# Reading a minibinder interface on an Fe2OG dioxygenase domain

The target is the Fe2OG dioxygenase domain-containing protein from *Sphingomonas*, and the binder is a minibinder of 70 residues.

Target sequence: MLDLFDAPLLPGLAMRANLITADEERMLIDRIDATGLEPFRFQGWTGKRLTTSFGWSYDFEVGCPKDAPPMPDWLLPIRDRAANFAGLPPEALIQALLIRYDPGAGIGWHRDRPIYGHVLGISLGEPATMRFRRRRAGGFDRASLPLEPRGGYHMSGPARHEWEHSIAPMERPRWSITFRSLVKRR

Starting design: SIAKKIFDEFMDDLINQYNPDDLGYHAVKNKDYYKKVLMDRLKDLSEEEKKEGEKLFDEIIEEFKKKFYQ

In silico complex, binder last:
């Protein structure tokens, strides 16, 4: 059964409630908190989100791609489920980004970097709203996606490449798992 | 300085806008927009402080360019 959105349709945006179970959610929160999450630091500035990544990474200090630790075994069934939801082979999801949003943390208006193809996310903990906007003459087109705990989303096509997205700062903790593919190399 | 304090707040906003591995690409791609955002925050300060803020911005953009545009 397909879920319906009240907001204007975005081509390339899909969601699924209850992509993972409540037991899986509890296990994932515990595992994510145990992975050695760190705030992002750049030249004395420190981000509010706590993050770690697996599989593939980009090293800001060196300015080039680098290998990250392989995805841990407990994450692989989750990656496989996200891939199945998106209709992708599991190996296409080369990176996992784990994020904890403590109170005050959010993420501003952005698109993921063009090197990434498909973007899939799984939400844990506090519900949030992902806001979308696209520039138009005289303003923005706008849309919203509810990020319910244990739900997943998939951004591809226009939703991935034409719309910016954001999450306003939150008052209660939220965790997310983001899987990304690379665009096909030429 | 007041300009440095405002620049640090601007940088806090910028660093929290993106995932870490996306930041440099977007900062450089949208540098003209972000420069306008910063200079608007500095608009009521002295010309010397506006110059200080602009210099800090140009320097950080050059750091991003060095790391992302080989």
């Amino acid at each position: 059964m397909l879920d319906l959105f009240d907001a204007p349709l975005l081509p390339g945006l899909a969601m699924r409630a209850n992509l993972i179970t409540a037991d899986e959610e509890r296990m994932l929160i515990d595992r994510i908190d145990a992975t050695g999450l760190e705030p992002f630091r750049f030249q004395g500035w420190t981000g509010k989100r706590l993050t770690t990544s697996f599989g593939w990474s980009y090293d800001f200090e060196v300015g080039c791609p680098k290998d990250a630790p392989p995805m841990p075994d407990w994450l692989l069934p989750i990656r496989d489920r996200a891939a199945n939801f998106a209709g992708l082979p599991p190996e296409a999801l080369i990176q996992a980004l784990l994020i904890r949003y403590d109170p005050g943390a959010g993420i501003g208006w952005h698109r993921d970097r063009p090197i990434y193809g498909h973007v899939l996310g799984i939400s844990l903990g506090e519900p949030a709203t992902m806001r979308f906007r696209r520039r138009r003459a005289g303003g923005f087109d706008r849309a919203s996606l509810p990020l319910e705990p244990r739900g997943g989303y998939h951004m591809s096509g226009p939703a991935r490449h034409e719309w910016e997205h954001s999450i306003a700062p939150m008052e209660r903790p939220r965790w997310s798992i983001t899987f990304r593919s690379l665009v096909k190399r030429r | 300085s007041i300009a440095k304090k405002i620049f640090d707040e601007f940088m806090d906003d910028l660093i929290n806008q993106y995932n870490p591995d996306d930041l440099g690409y977007h900062a450089v791609k949208n540098k003209d927009y972000y420069k306008k955002v910063l200079m608007d925050r500095l608009k009521d300060l002295s010309e010397e402080e506006k110059k200080e803020g602009e210099k800090l911005f140009d320097e950080i953009i050059e750091e991003f360019k060095k790391k992302f545009y080989q």

The structures here are predicted, and the binding outcomes are computed from how those predicted interfaces score; nothing has been measured.

## Helix 2 beside R180, helix 1 beside W45

Take the starting design as the template. How does a candidate fare with two edits, D to Y at position 22 in helix 2 and I to L at position 60 in helix 3? It is predicted to weaken binding strongly, so the template stays as it is. There, the binder's D22 forms a salt bridge with the target's R180 and packs against R113, though it also lies near D112, a like charge. The binder's I60 packs against the target's F42 and W45. The candidate has no modelled placement that can be trusted, so its new contacts can't be read. Y is bulkier than D and lacks its negative charge, so it may fit this spot poorly, but the two edits are not separated.

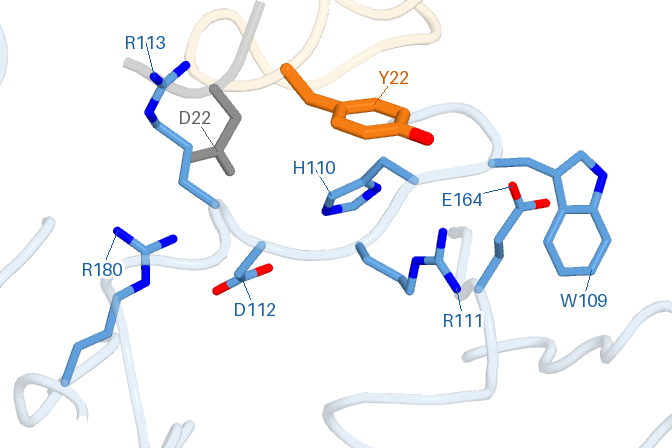
D to Y at position 22 near the target's R111, D112, R113 and R180, with the old side chain in gray, the new one in orange and the target's residues in blue. Only one of the repeated predictions is pictured each time, with dashes for its possible hydrogen bonds; some don't hold up in repeat predictions, and the text doesn't count them.

What if two edits fall in helix 1 instead, M to H at position 11 and N to Y at position 16? Predicted binding is greatly reduced, and the template is kept. The binder's M11 packs against the target's W45. N16 is busier: its side chain hydrogen-bonds to the backbone of the target's K48 and packs on that residue, while its own backbone bonds to R49 and to the backbone of G108. Again the candidate yields no reliable placement. Y is much larger than N, which may crowd a spot where a small polar side chain is already well used.

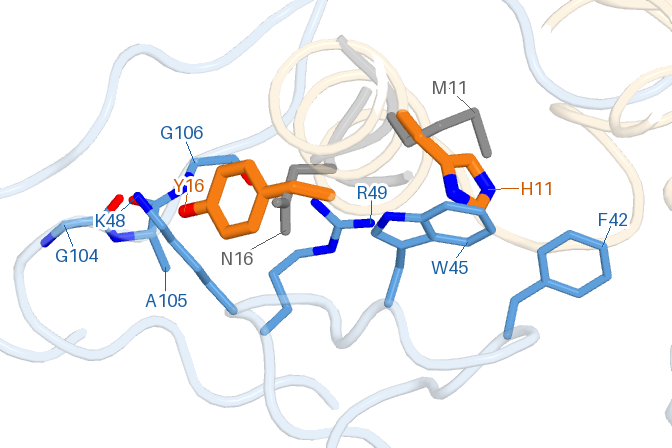
M to H at position 11 and N to Y at position 16, laid onto the earlier design's pose, near the target's W45, K48 and R49.

Now consider Q to L at position 17, near the end of helix 1, together with K to W at position 67 in helix 3. Does the pair help? It is predicted to weaken binding, and neither edit is carried forward. The binder's Q17 uses its side chain to hydrogen-bond to the backbone of the target's W109; L17 loses that bond and the packing on W109, though the backbone bond to G108 remains. Meanwhile W67 packs against the target's F40, F42 and F60, where K67 made only slight contact. The added aromatic contact does not bring a predicted gain, perhaps because L's nonpolar side chain cannot replace Q's hydrogen bond.

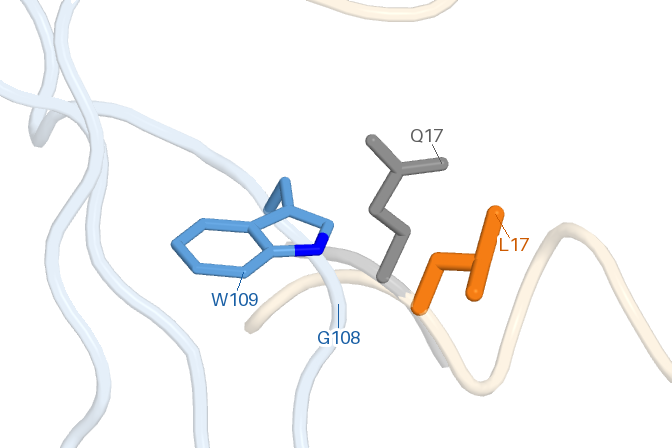
Q to L at position 17, beside the target's G108 and W109.

## The turn between helices 1 and 2

Can the turn take N to D at position 19 and P to T at position 20, where helix 2 begins? Predicted binding is reduced, and the template stands. The binder's N19 packs on the target's L97; D19 keeps that contact, adds I107 and gains a salt bridge with R180. It also comes close to the target's D112, and that clash of like charges may offset the gain. T20 still packs on the target's F40, just as P20 does, so the contacts offer no clear reason to blame the second edit.

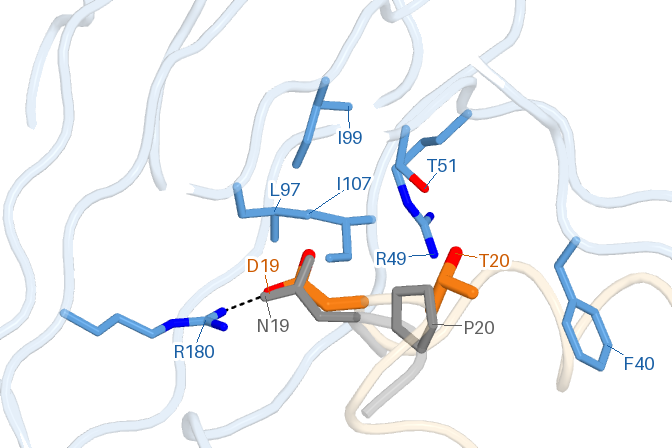
N to D at position 19 and P to T at position 20, near the target's F40, L97, I107 and R180.

One residue earlier in the loop, Y becomes E at position 18, and at the far end of helix 3, F becomes L at position 68. What does this candidate do? The pair is predicted to be strongly deleterious, and the template is unchanged. The binder's Y18 packs on the target's H110, and its backbone hydrogen-bonds to R49; F68 packs on the target's F60. No dependable placement emerges for the candidate. E has no aromatic ring to pack on H110, a possible reason, but the loss of F68 could matter too.

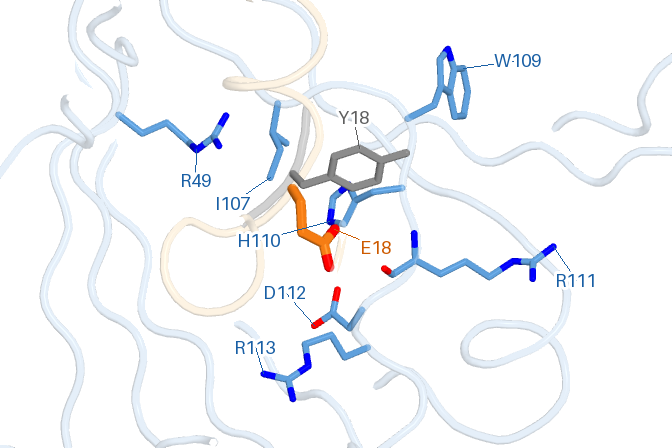
Y to E at position 18, near the target's R49, W109 and H110.

## The end of helix 3 and the residues facing L97

Suppose two charged residues in helix 3 change at once: E to A at position 63 and K to D at position 67. Is that better or worse? Predicted binding is improved, and both edits join the template. The binder's E63 had only a slight contact with the target's Q43, and A63 lightly touches both F42 and Q43. D67 now packs on the target's Y58, F60 and G63, and its backbone, not its new side chain, hydrogen-bonds to Y58. The binder's I60 also picks up packing on Q43. Removing a charge near F42 may help, though the candidate cannot say which edit matters more.

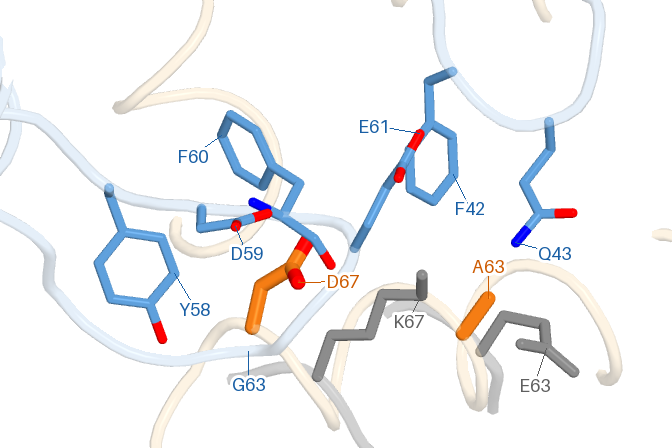
E to A at position 63 and K to D at position 67, near the target's F42, Q43, Y58 and F60.

With A63 and D67 in place, what follows from N to Y at position 19 and D to Q at position 21, early in helix 2? The combination is predicted to be neutral, and the template is retained. Y19 packs on the target's L97, I99 and I107, more than N19 did. Q21, however, gives up D21's salt bridge with the target's R180 and its hydrogen bonds to Q95, Y116 and R113, gaining a hydrogen bond to S53 and packing on L97. The added nonpolar contact may roughly balance the lost charge pairing.

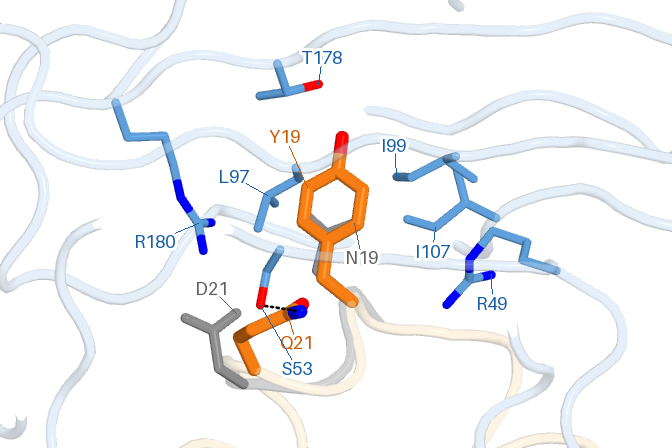
N to Y at position 19 and D to Q at position 21, near the target's S53, L97, I99 and R180.

Next, how much depends on E to Q at position 49 and D to E at position 67, both in helix 3? Very little, it seems: predicted binding is unchanged, and the template keeps E49 and D67. Position 49 has no lasting contact with the target before or after. At position 67 the contacts move, from the target's Y58, F60 and G63 to F42 alone. Since E keeps the negative charge of D, that shared feature may matter more than the exact partners.

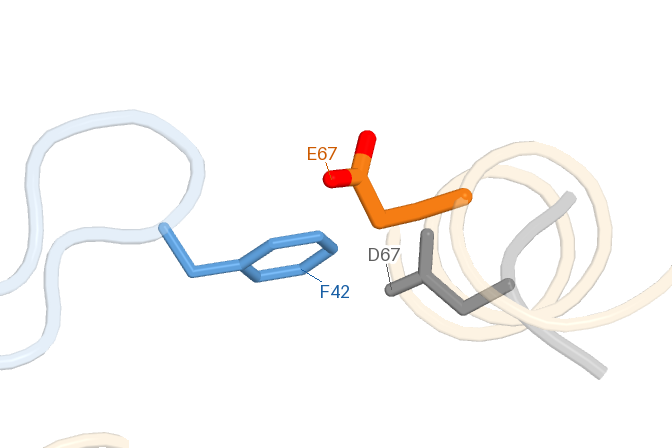
D to E at position 67, with the old binder laid onto the new pose, near the target's F42.

## Where helix 1 hands over to helix 2

Position 17 returns, this time as Q to T, alongside L to V at position 23 in helix 2. Where does this candidate land? It is predicted to strengthen binding, so T17 and V23 enter the template. T17 keeps the packing and the backbone bond to the target's G108. The side-chain bond to the backbone of W109 is gone, and the binder's backbone now bonds to H110 instead. V23 packs on the target's F40, as L23 did. These contacts are close to an even trade, so they do not explain the gain, and the two edits share it.

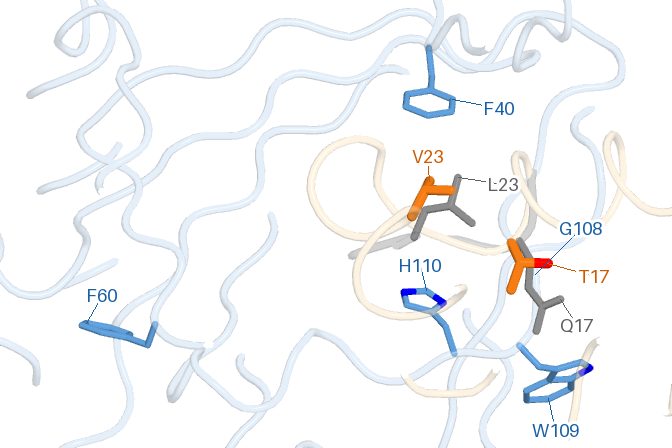
Q to T at position 17 and L to V at position 23, near the target's F40, G108, W109 and H110.

Does one extra carbon matter in D to E at position 21, when paired with Y to L at position 69, near the end of helix 3? The candidate is predicted to be neutral, and it is not adopted. E21 loses D21's hydrogen bond to the target's Y116 and its salt bridge with R180, keeping only light contact with Q95 and R113. The neighboring D22 of the binder also loses its salt bridge with R180, but moves away from the target's D112. Relief from that like charge may offset part of the loss. L69 merely grazes the target's E61.

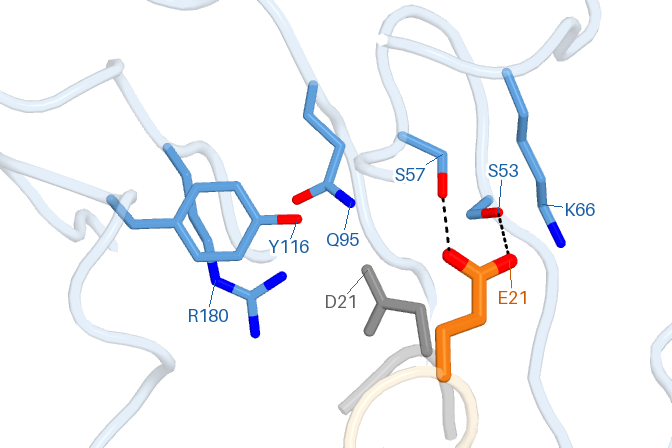
D to E at position 21, near the target's Q95, Y116 and R180.

What about N to K at position 16 in helix 1, with Y to F at position 69? Predicted binding falls sharply, and the template remains. N16 holds the backbone of the target's K48 with its side chain, and reaches R49 and G108 through its own backbone. With K16 the model settles on no credible placement. A positive side chain next to the target's K48 and R49 may be repelled. Y69 has no steady contact to lose, which makes it a less likely culprit.

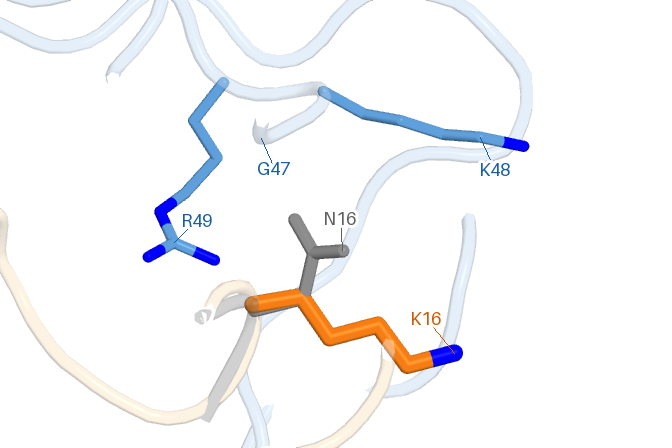
N to K at position 16, near the target's G47, K48 and R49.

## Around F40, F42 and W45

Here a candidate gains size in helix 2, with P to F at position 20, and loses a charge in helix 1, with D to Q at position 12. Is bigger better? Predicted binding is reduced, and both edits are dropped. Yet the contacts grow: F20 packs on the target's F40, T51, S53 and L97, where P20 meets only F40 and T51, and Q12 packs on W45, which D12 hardly reaches. The contact list does not explain the result.

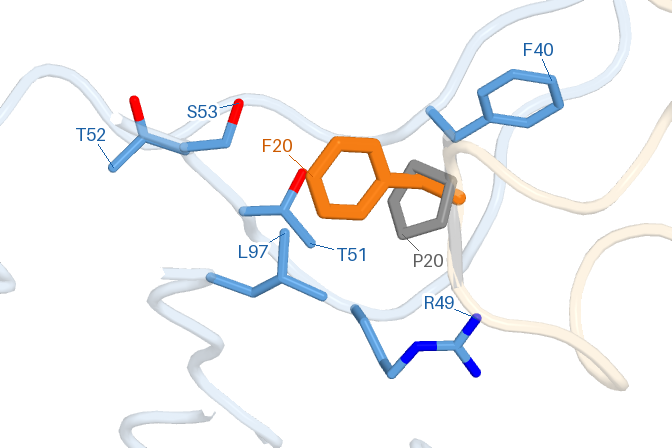
P to F at position 20, near the target's F40, T51, S53 and L97.

Would a larger side chain at position 63 in helix 3, A to I, do more, with Y to F at position 69 beside it? The prediction is no real change, and A63 and Y69 stay. I63 packs on the target's F42 and Q43, where A63 meets F42 alone, and the binder's M11 gains packing on F42 as well. F69 makes slight contact with the target's V62. Extra nonpolar surface may simply add little here.

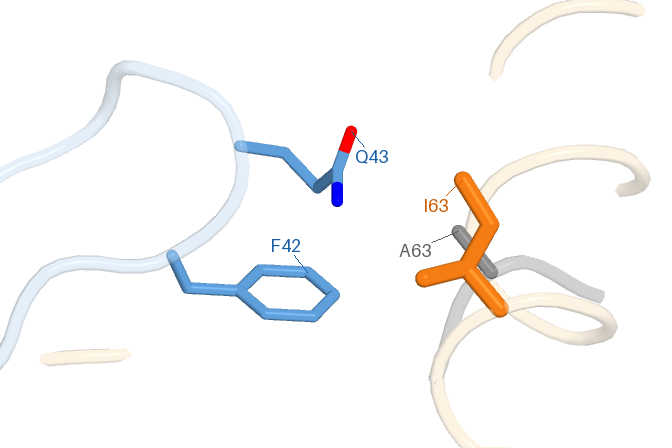
A to I at position 63, beside the target's F42 and Q43.

Two positions seen before now change together: M to V at position 11 and Y to L at position 18. What becomes of the interface? The candidate is predicted to be strongly deleterious, so the template does not move. M11's packing on the target's W45 and Y18's packing on H110 can't be traced further, because the model gives no believable placement. L, like E before it, lacks the aromatic ring of Y, which may be part of the cause; the smaller V at position 11 may be another.

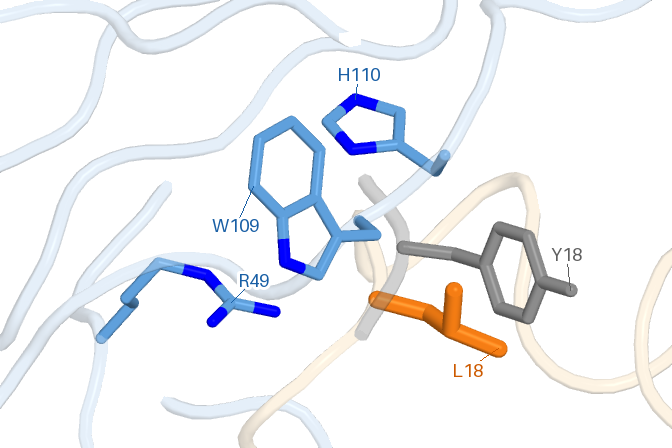
Y to L at position 18, near the target's R49, W109 and H110.

And if D becomes L at position 12 in helix 1, while Y becomes L at position 69? Predicted binding is improved, and L12 and L69 are carried forward. L12 packs on the target's W45, which D12 scarcely met, while the binder's I15 gives up its packing on T46 and G47. Position 69 has no steady contact either way. A nonpolar side chain plausibly suits the aromatic W45 better than a charged one, though the edits arrive together.

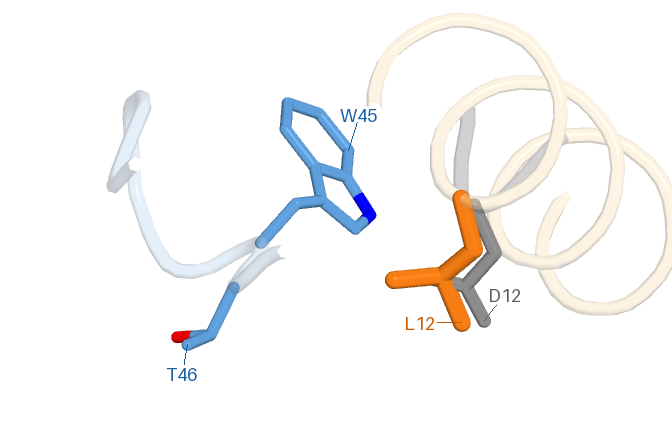
D to L at position 12, near the target's W45 and T46.

## Helix 3 over F42 and W45

How does helix 3 cope with smaller side chains, A to G at position 63 and F to L at position 68? This pair is predicted to weaken binding, and the template holds. A63 packs on the target's F42, and F68 on R113; G63 and L68 keep no steady contact with the target. Less side chain is available at both positions, a likely reason, with the share of each unknown.

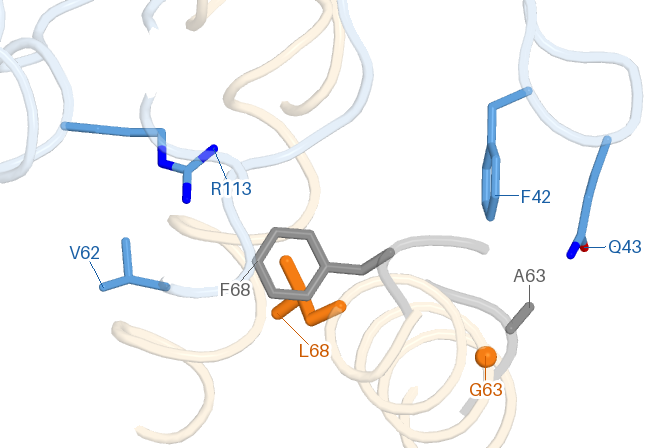
A to G at position 63 and F to L at position 68, near the target's F42, Q43 and R113.

D to E at position 21 appears again, now with I to V at position 60 in helix 3. Does the new partner change the picture? Predicted binding is unchanged, and the template is kept. E21 holds its salt bridge with the target's R180 but loses the hydrogen bonds to Q95 and Y116. V60 still packs on W45, as I60 does, perhaps because both are nonpolar. Elsewhere, the binder's T17 loses its backbone bond to H110, and D22 loses both its salt bridge with R180 and its closeness to D112.

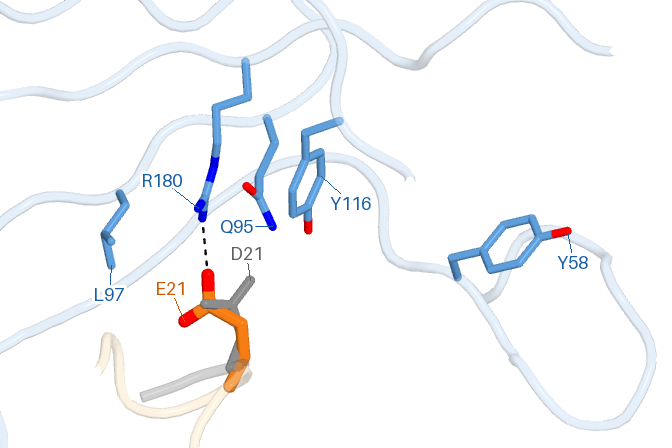
D to E at position 21, near the target's Q95, Y116 and R180.

Finally, what if helix 3 takes I to Q at position 60 and F to L at position 64? Predicted binding drops strongly, and neither edit is kept. Surprisingly, Q60 still packs on the target's W45, and L64 packs on F42 and also Q43. The binder's I15 and V23 gain packing on F42, while N16 loses its backbone bond to R49. A polar Q may be a poor match for the aromatic W45, but the contacts hardly account for so large a drop.

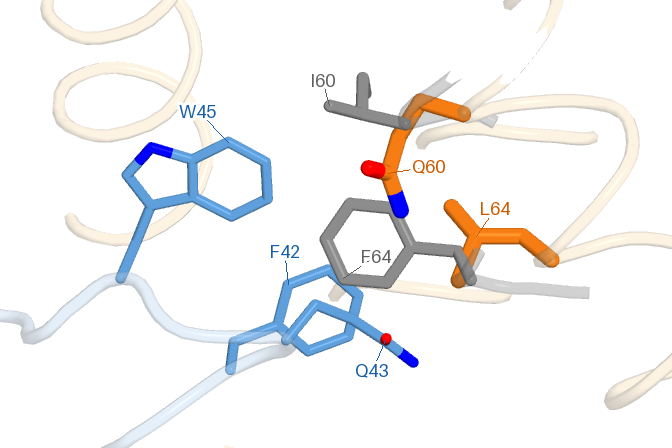
I to Q at position 60 and F to L at position 64, near the target's F42, Q43 and W45.

## The complete interface

The best design overall is therefore the last template, which carries L12, T17, V23, A63, D67 and L69. Its predicted binding is far better than that of the starting design.

Final design: SIAKKIFDEFMLDLINTYNPDDVGYHAVKNKDYYKKVLMDRLKDLSEEEKKEGEKLFDEIIEAFKKDFLQ

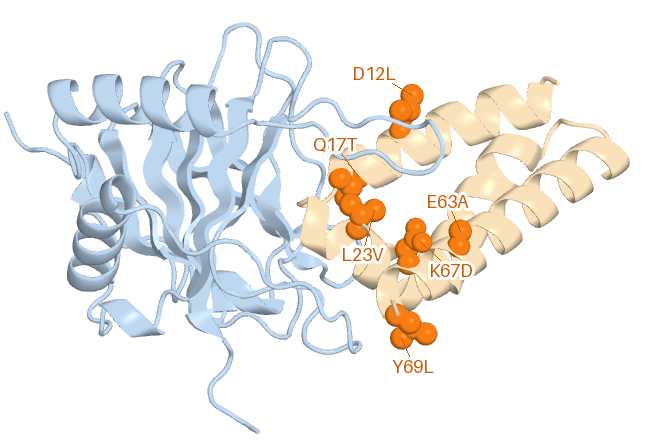
The whole final complex, with the target in pale blue, the binder in pale orange and the side chains that differ from the start as orange spheres.

## What this target wants from a binder

The predictions favor a small polar N at position 16, next to the target's K48, R49 and G108: both Y and K there come with strong losses. They also favor an aromatic Y at position 18, beside H110, since E and L fare as badly. M11 belongs with this group, but less surely, because its edits always share a candidate with one at position 16 or 18.

Around the target's F40, F42 and W45, nonpolar side chains look right. L at position 12, V at 23, and I or V at 60 all fit, while Q at 60 accompanies a large loss. Position 63 takes A or I, but G goes with a decline. Aromatic F is the safer choice at 64 and 68. P is best kept at 20, as T and F both coincide with weaker predictions. At position 17, T is favored over L.

The acidic residues call for more caution. Y in place of D22 goes with a strong loss, yet two candidates lose D22's salt bridge with the target's R180 at no predicted cost. Position 21 accepts D, E or Q, and position 67 accepts D or E. At position 19, N and Y look equivalent, while D brings a negative charge close to the target's D112.

What to avoid, then, is bulk or positive charge at position 16, loss of the ring at 18, and polarity at 60. Contact alone is also a poor guide: W67 and F20 both touch more of the target, in candidates predicted to bind less well. Most edits were tested in pairs, so these remain leanings, not rules.